# Side-chain swaps in an antibody Fv modelled against acylphosphatase

The target is acylphosphatase from Acidobacteriota.

Target sequence: MHVSRRYVISGRVQGVGFRYFTQDAAVREDVCGWVRNMADGRVEVEAEGETEAVQRFEIRVRCGPPGARVDGVETTDRGVGVVSDPTPAPRRRNTGFAIR

Starting Fv, numbered sequentially along each chain: VH: QVQLVQSGGEVKKPGASVKVSCKASGYTFTKHLISWVRQAPGQGLEWMGWILPSSGLANYEQKFQGRVTMTTDTSTGTAYMELRSLTSDDTAVYYCARNSPDIPGPNYEFLMDVWGQGTTVTVSS VL: DIQLTQSPDSLAVSLGERATINCKSSQSLYSRYYKKNDLAWYQQKPGQPPKLLIYWASIRASGVPDRFSGSGSGTDFTLTISSLQAEDVAVYYCQQYYKGPITFGGGTKVDIK

Structure prediction before any mutation:
């Protein structure tokens, strides 16, 4: 099953390598999306992939890199439908995980 | 001193459930993942899943999806693993292990650096 | 899922001789970001829980004797015990922590003889 989620991460999460840590976690788990620093000091993430992969990705992000302190994570399901049969549809894919 | 102390061994009948506890001490419980690993008699190690105590989020190996629930009680520093619908194939020693090393350097790796003593679960009619 | 294949399944080694254990991964365990391989080795003595020996393929955990060394990169890894001691009788497991689910090799039993 395929899911899409948005995270807003608070704490000491900017200036500590958080975005690169998040990108590495996404590459390991085959998760697509992006991460960016927010003007208020939080980090915003969108992640899309298989349910189990996104769950493993989220656990890594909640741990954070050395030097980070994750105080809270706001999660919003962006939801994607379950494909009822395997229909190969050509579409533009985020083939990676971008730092914005 | 970092320590994980597990509940005692149990004998169960097929179809029953078992809930194993793992009491952590000597470190900040909420900062480290807890894995559960089992080992059938004469067999290798089998990872069952992990839980992040700070959020309660857990991820289970596919084989155990729907039969296992991992939880924590952060007020007591205790992790729990419940395995339901037991069969004789579930006879094993069940270990809890702390992930996240105290090892210097980048540390998003999830090594199991401290292990509990193990809990023997025997499933027989 | 990442599969780990250990060889041999068992070996017997005379005291003071070298023991060599291999672990092969179905895919690379190398993190380009950290320039490290996410492979660990555990020792399990009879009747005891596993004990972490080696992490990042080659770094000894605290308190592990110098006779234990790890090597390898990418998909091929080796644990070497340079001079086997009686207390080294155990089963040795490799483990990857590159991605979930966490997986172990099948184990290698090391005996004296």
């Amino acid at each position: 099953m395929h899911v899409s989620r948005r995270y807003v991460i608070s704490g000491r999460v900017q200036g500590v390598g958080f975005r690169y840590f998040t990108q590495d976690a996404a590459v390991r788990e085959d998760v697509c999306g992006w991460v960016r620093n927010m003007a208020d000091g939080r980090v915003e993430v969108e992640a899309e992939g298989e349910t189990e992969a996104v769950q493993r990705f989220e656990i890594r992000v909640r741990c954070g890199p050395p030097g980070a302190r994750v105080d809270g994570v706001e999660t919003t399901d962006r939801g994607v439908g379950v494909v009822s049969d395997p229909t190969p549809a050509p579409r533009r894919r985020n083939t990676g995980f971008a730092i914005r | 001193q970092v320590q994980l102390v597990q509940s005692g061994g149990e004998v169960k009948k097929p179809g029953a459930s078992v809930k194993v506890s793992c009491k952590a001490s000597g470190y900040t419980f909420t900062k480290h993942l807890i894995s559960w690993v089992r080992q059938a008699p004469g067999q290798g190690l089998e990872w069952m899943g992990w839980i992040l105590p700070s959020s309660g989020l857990a991820n289970y190996e596919q084989k155990f999806q729907g039969r296992v629930t991992m939880t924590t009680d952060t007020s007591t520093g205790t992790a729990y693993m419940e395995l339901r619908s037991l069969t004789s194939d579930d006879t094993a020693v069940y270990y809890c292990a702390r992930n996240s090393p105290d090892i210097p350097g980048p540390n998003y790796e999830f090594l199991m650096d401290v292990w509990g003593q193990g809990t023997t679960v025997t499933v027989s009619s | 899922d990442i599969q780990l294949t250990q060889s041999p399944d068992s070996l017997a080694v005379s005291l003071g001789e070298r023991a060599t254990i291999n672990c092969k991964s179905s895919q690379s365990l190398y993190s380009r970001y950290y320039k490290k391989n996410d492979l660990a080795w555990y020792q399990q003595k009879p009747g005891q829980p596993p004990k972490l020996l080696i992490y990042w393929a080659s770094i000894r955990a605290s308190g592990v004797p110098d006779r234990f060394s790890g090597s390898g990169s990418g998909t091929d890894f080796t644990l070497t015990i340079s001079s086997l001691q009686a207390e080294d009788v155990a089963v040795y497991y490799c483990q990857q922590y590159y991605k979930g689910p966490i997986t172990f090799g099948g184990g290698t039993k090391v005996d004296i003889k």

All structures and binding outcomes here are computed predictions, and none has been measured.

## Trial 1: heavy L33→I and heavy S55→T

Heavy L33→I in CDR-H1 changes a leucine that rests against target I59 and C63, and heavy S55→T in CDR-H2 changes a serine beside target R62. The modelled interface deteriorates. T55 still meets R62, but I33 keeps I59 and loses C63. Branching closer to the backbone may shorten its reach, although the effects of the two swaps cannot be separated.

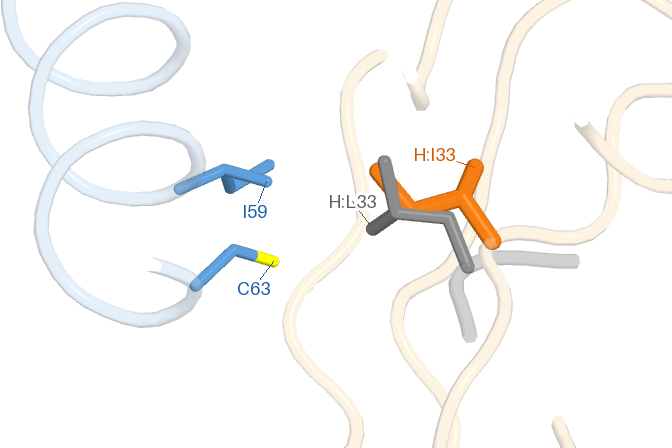
Heavy L33→I beside target I59 and C63, with the old side chain in gray, the new one in orange and target residues in blue. Dashes in these pictures mark polar contacts in a single prediction; the text goes by what most predictions agree on, which may be fewer bonds.

## Trial 2: heavy N107→D and light Y97→R

Heavy N107→D alters a CDR-H3 residue with no persistent target contact, while light Y97→R replaces a CDR-L3 tyrosine that only grazes target R28 and R60. The pair ranks higher and becomes the baseline.

D107 stays clear of the target, and R97 forms backbone hydrogen bonds with both arginines. In CDR-L1, light R32 gains a backbone hydrogen bond to target D24, and light Y33 reaches target F21. Heavy A58 gains a backbone bond to target Q55, while heavy W50 leaves target I59. Better seating of the loops is a plausible explanation, but neither swap is tested alone.

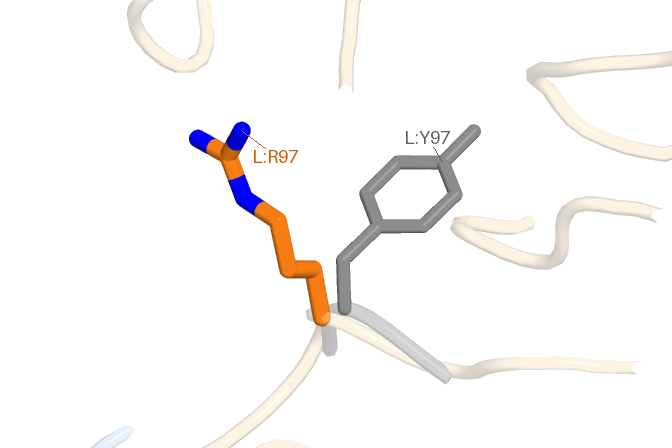
Light Y97→R, with no target residue near enough to be drawn.

## Trial 3: heavy L57→I and light K99→S

Heavy L57→I affects a CDR-H2 leucine lying across target E58, I59 and R62. Light K99→S removes a CDR-L3 lysine that touches target R28 and E29 and forms a salt bridge with target D30. Together they are predicted to be tolerated, with no clear gain, and the baseline stands. I57 retains I59 and R62, and S99 hydrogen-bonds to the backbone of R28. That bond may offset the lost salt bridge.

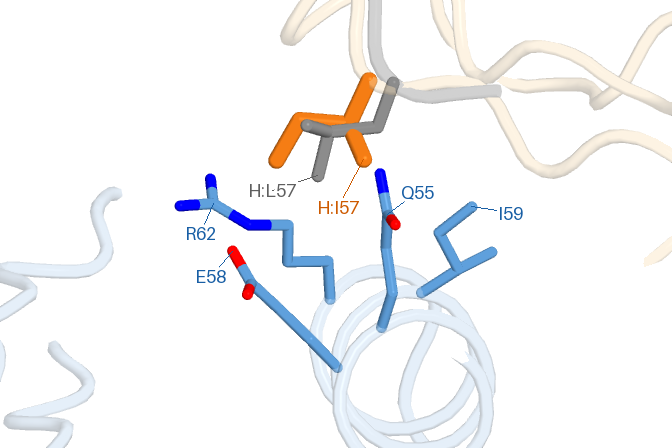
Heavy L57→I with target Q55, E58, I59 and R62.

## Trial 4: light D38→W and light G100→S

Light D38→W replaces the CDR-L1 aspartate that pairs with target R28. Light G100→S adds a side chain where the CDR-L3 backbone hydrogen-bonds to target E29 and R56. The variant ranks far lower and is discarded. No reliable bound arrangement emerges, so new contacts cannot be assigned. Tryptophan brings bulk and removes the charge that complements R28, while serine may crowd a close backbone approach; either could be responsible.

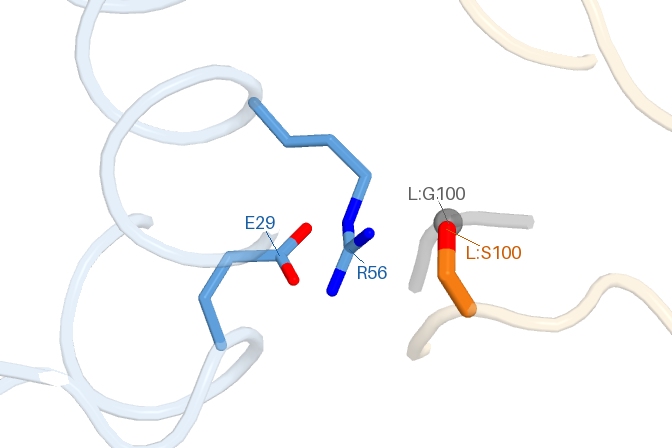
Light G100→S with target E29 and R56.

## Trial 5: heavy N59→V and light Y98→K

Heavy N59→V changes a CDR-H2 asparagine next to target R56. Light Y98→K changes a CDR-L3 tyrosine that leans on target R28 and makes backbone hydrogen bonds with R28 and R60. This combination is predicted to be severely damaging and is dropped. Again the binder has no dependable placement. Lysine would trade an aromatic ring for a positive charge near the arginines, though the loss of the polar amide at heavy 59 may also matter.

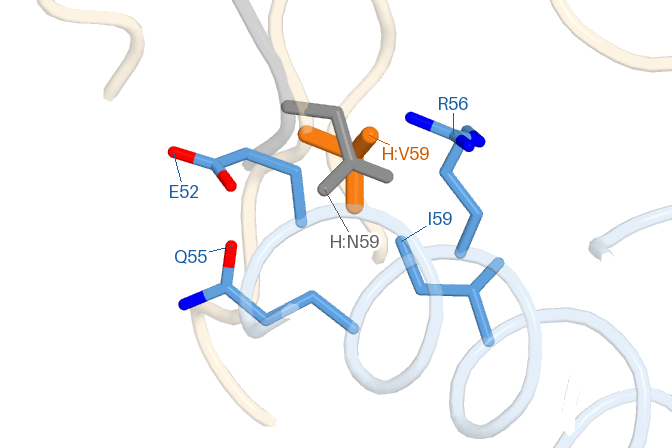
Heavy N59→V with target E52, Q55, R56 and I59.

## Trial 6: heavy L57→Y and light Y98→W

Heavy L57→Y enlarges the side chain over target E58, I59 and R62, and light Y98→W enlarges the ring at the residue bonded to target R28 and R60. The design ranks lower, leaving the baseline in place.

Y57 keeps the leucine's neighbours and adds a hydrogen bond to E58. W98 still touches R28 but lacks the backbone bonds, and the link from light R32 to target D24 also disappears. These losses may outweigh the new bond.

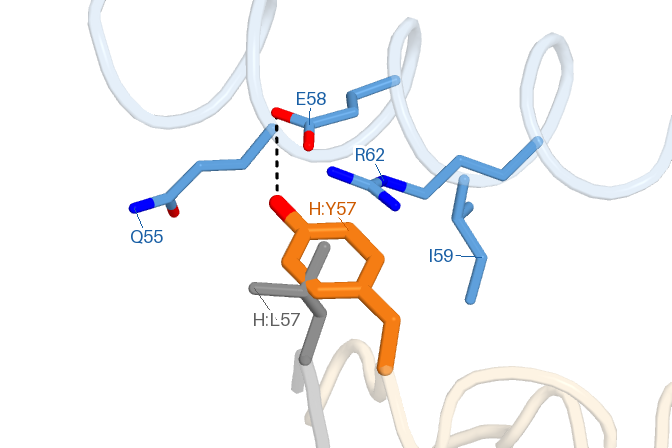
Heavy L57→Y with target Q55, E58, I59 and R62.

## Trial 7: light Y98→W

Light Y98→W is now made alone, at the tyrosine that engages target R28 and R60. The modelled interface deteriorates, and tyrosine is retained.

W98 lies against target V27 and R28, again without the backbone hydrogen bonds. Light R32 loses target D24 and light Y33 loses target F21, although other aromatic residues pick up contacts. The larger ring probably disturbs the fit of the light-chain loops, and this swap could by itself account for the previous result.

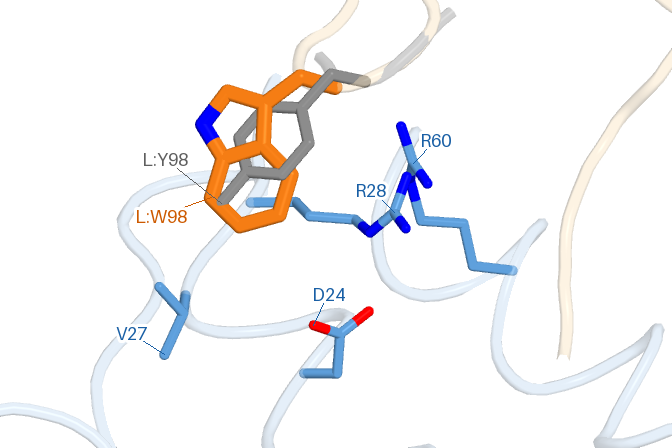
Light Y98→W with target D24, V27, R28 and R60.

## Trial 8: heavy L57→I

Heavy L57→I is also made alone, where leucine covers target E58, I59 and R62. The ranking is essentially unchanged, so leucine stays. I57 preserves these contacts and extends to target Q55. This stretch of helix appears to accept either isomer, probably because both offer a similar nonpolar surface to I59 and the carbon portions of its charged neighbours.

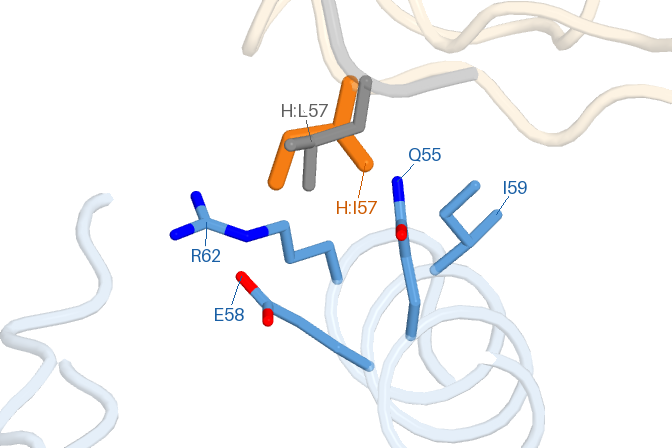
Heavy L57→I amid target Q55, E58, I59 and R62.

## Trial 9: light G100→R

Light G100→R puts a long, charged side chain on the glycine whose backbone bonds to target E29 and R56. The swap is predicted to be highly damaging and is not kept. The model gives no trustworthy complex. Although arginine could in principle pair with E29, this result and the earlier serine-containing variant suggest that the site needs glycine's small size or backbone flexibility.

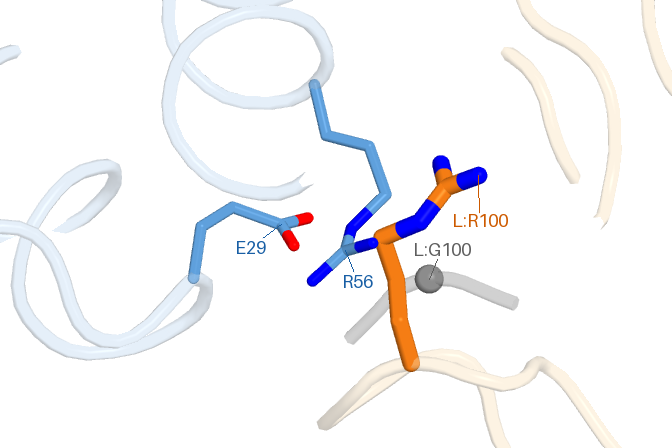
Light G100→R, with the variant overlaid on the earlier design's pose beside target E29 and R56.

## Trial 10: light Y33→F

Light Y33→F removes the hydroxyl from a CDR-L1 ring that sits against target Y20, F21 and D24. The modelled interface improves, and this design becomes the baseline.

F33 keeps those neighbours, reaches target G17 and P65, and adds a backbone hydrogen bond to D24. Heavy A58 loses its bond to target Q55. Without a hydroxyl to accommodate, the ring can probably settle further into this largely nonpolar patch between helix and loops.

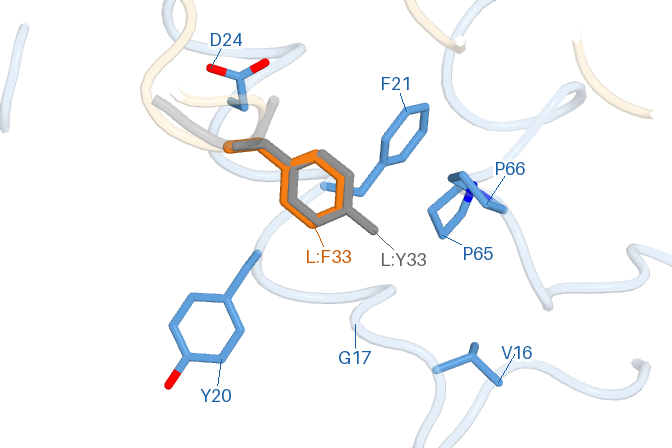
Light Y33→F with target V16, G17, Y20, F21, D24, P65 and P66.

## Trial 11: heavy N59→D

Heavy N59→D makes the residue adjoining target R56 acidic. It ranks lower than the baseline and is set aside.

D59 hydrogen-bonds to target Q55 and touches R56 and I59, but forms no salt bridge. Across the interface, light F33 moves from target F21 and P65 toward Q23 and V27, and light R32 loses target D24. The local gain may therefore come at the expense of the CDR-L1 fit.

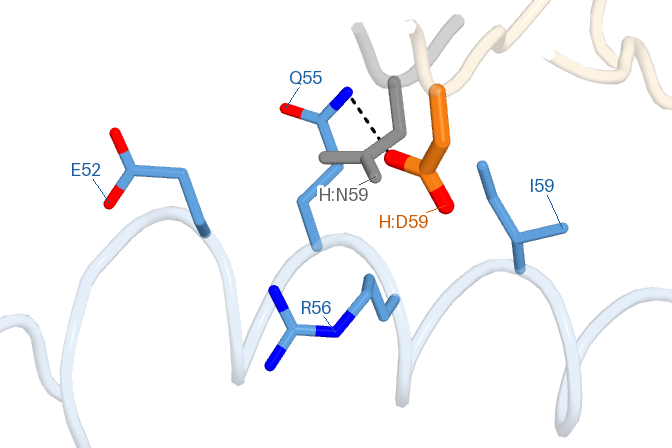
Heavy N59→D with target E52, Q55, R56 and I59.

## Trial 12: light Q27→G and light Y98→W

Light Q27→G removes a CDR-L1 side chain with no lasting target contact, and light Y98→W again replaces the tyrosine at target R28 and R60. The modelled interface deteriorates sharply, so neither swap is carried forward.

The binder shifts on the target. W98 touches target V27 and R28 without the backbone bonds, light S31 and R32 lose their hydrogen bonds to target D24, and light F33 leaves target F21. Glycine may loosen CDR-L1 and compound the tryptophan's effect, but the baseline has also changed since tryptophan was tried alone.

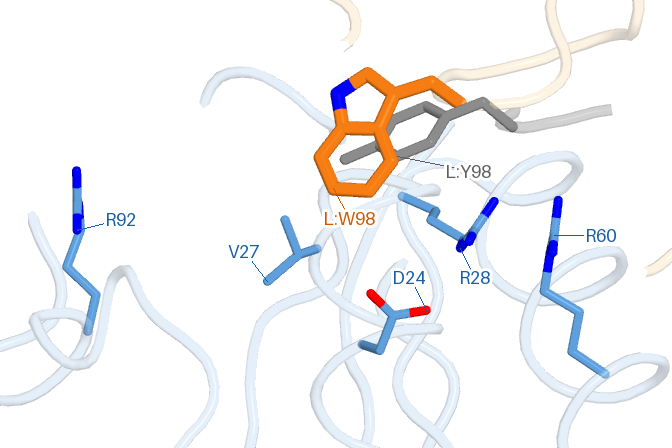
Light Y98→W with target D24, V27, R28, R60 and R92.

## Trial 13: heavy G105→N and heavy Y108→S

Heavy G105→N and heavy Y108→S both lie in CDR-H3, where the glycine has no regular target partner and the tyrosine only brushes target P66 and G67. The pair is predicted to be advantageous and joins the baseline. N105 lightly touches P66, while S108 makes no consistent contact in this model. The contacts do not explain the gain, and it cannot be assigned to either swap.

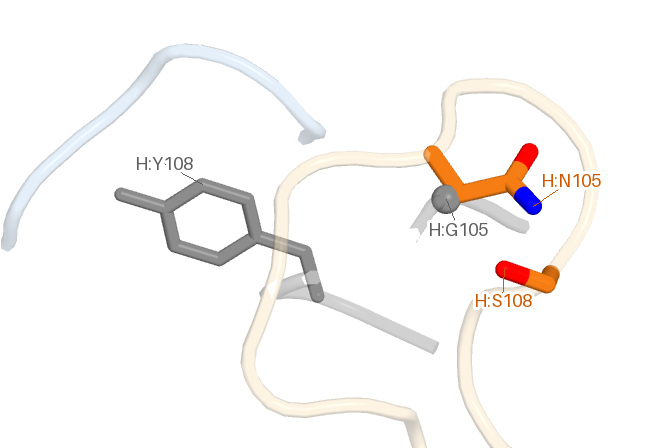
Heavy Y108→S and heavy G105→N, with the old binder overlaid on the new pose and no target residue near enough to be drawn.

## Trial 14: heavy P53→I

Heavy P53→I replaces a CDR-H2 proline that has no stable contact with the target. The variant ranks higher and is adopted as the baseline. I53 also stays off the target, and the only contact change is that light K99 leaves target E29. Any benefit is presumably indirect, perhaps through the shape of the loop carrying heavy L52, S55 and L57.

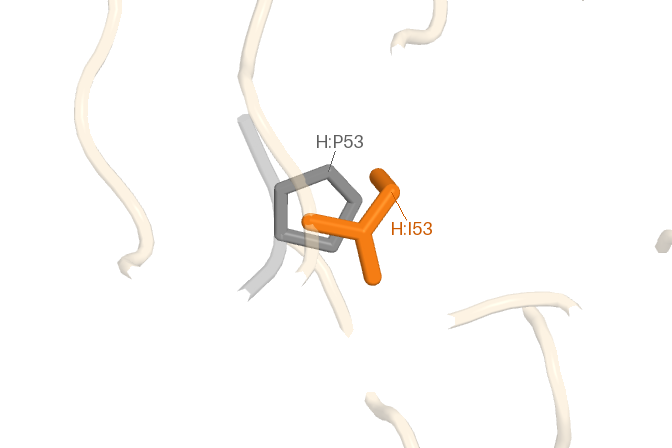
Heavy P53→I, with no target residue within drawing range.

## Trial 15: light Y98→D

Light Y98→D substitutes a short acid for the ring that rests on target R28, at the residue backbone-bonded to R28 and R60. The design ranks much lower and is rejected. It has no credible docked structure, despite the apparent charge match. Taken with the lysine and tryptophan variants, this suggests that the site depends on a ring of tyrosine's size to cover R28 and position the backbone.

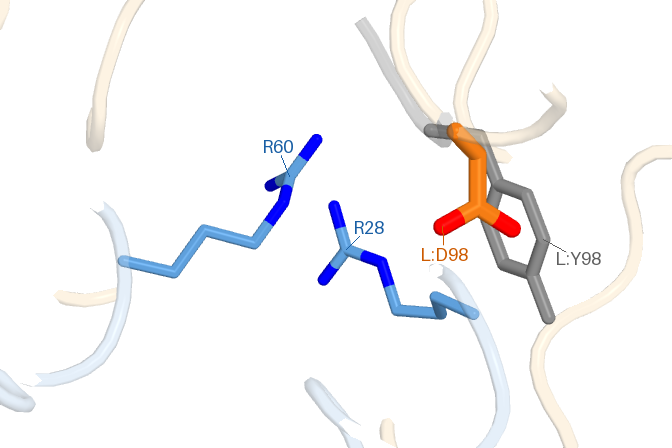
Light Y98→D, with the variant overlaid on the earlier design's pose beside target R28 and R60.

## Trial 16: light S31→I

Light S31→I replaces a CDR-L1 serine that hydrogen-bonds to target D24. The swap is predicted to be damaging, and serine remains.

I31 lies against target R28 instead. Light D38 loses its salt bridge with R28, light R32 loses D24, and light Y34 leaves target F21. A bulkier, nonpolar side chain cannot replace the hydroxyl's bond and probably disrupts the surrounding polar network.

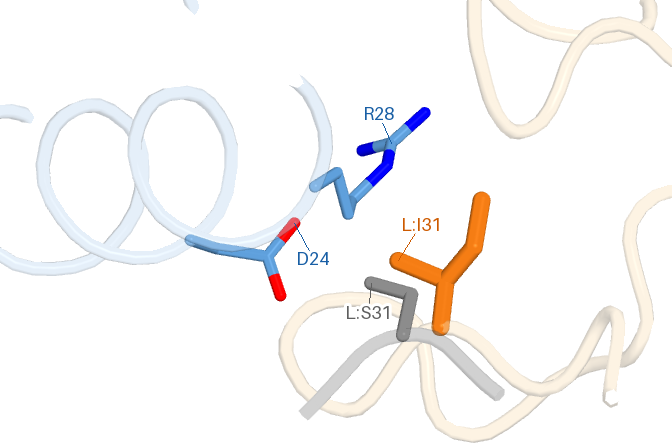
Light S31→I with target D24 and R28.

## The final design

The best design is the baseline from trial 14, which ranks far higher than the start and has a confidently predicted interface. It carries heavy P53→I, G105→N, N107→D and Y108→S, together with light Y33→F and Y97→R.

Final sequence: VH: QVQLVQSGGEVKKPGASVKVSCKASGYTFTKHLISWVRQAPGQGLEWMGWILISSGLANYEQKFQGRVTMTTDTSTGTAYMELRSLTSDDTAVYYCARNSPDIPNPDSEFLMDVWGQGTTVTVSS VL: DIQLTQSPDSLAVSLGERATINCKSSQSLYSRFYKKNDLAWYQQKPGQPPKLLIYWASIRASGVPDRFSGSGSGTDFTLTISSLQAEDVAVYYCQQRYKGPITFGGGTKVDIK

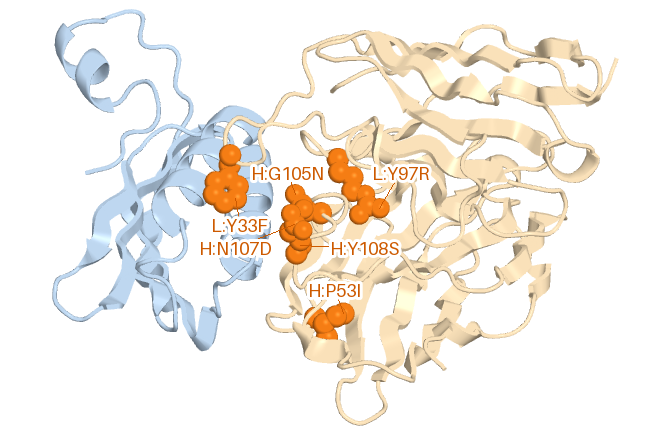
The final complex, with the target in pale blue, the binder in pale orange and the side chains that differ from the start as orange spheres.

## What the predictions favor against this target

The modelled interface centres on target R28 and R60. Light R97 and Y98 form backbone hydrogen bonds with both, heavy D102 forms salt bridges with both, and light D38 pairs with R28. The predictions favor keeping these acidic partners, tyrosine at light 98 and glycine at light 100, next to target E29 and R56. The salt bridge from light K99 to target D30 appears replaceable.

Target D24 suits a small hydrogen-bond donor at light 31, supported by the backbone of light 32 and 33. The adjacent patch of target Y20, F21 and P65 favors phenylalanine over tyrosine at light 33. On the helix bearing target I59 and R62, leucine or isoleucine serves at heavy 57, while asparagine is preferred at heavy 59 beside target R56. The heavy-chain loops can also gain from swaps that make little direct contact.

The predictions argue against tryptophan or a charged residue at light 98, bulk at light 100, a nonpolar side chain at light 31, and new local contacts that pull CDR-L1 away from target F21 and D24.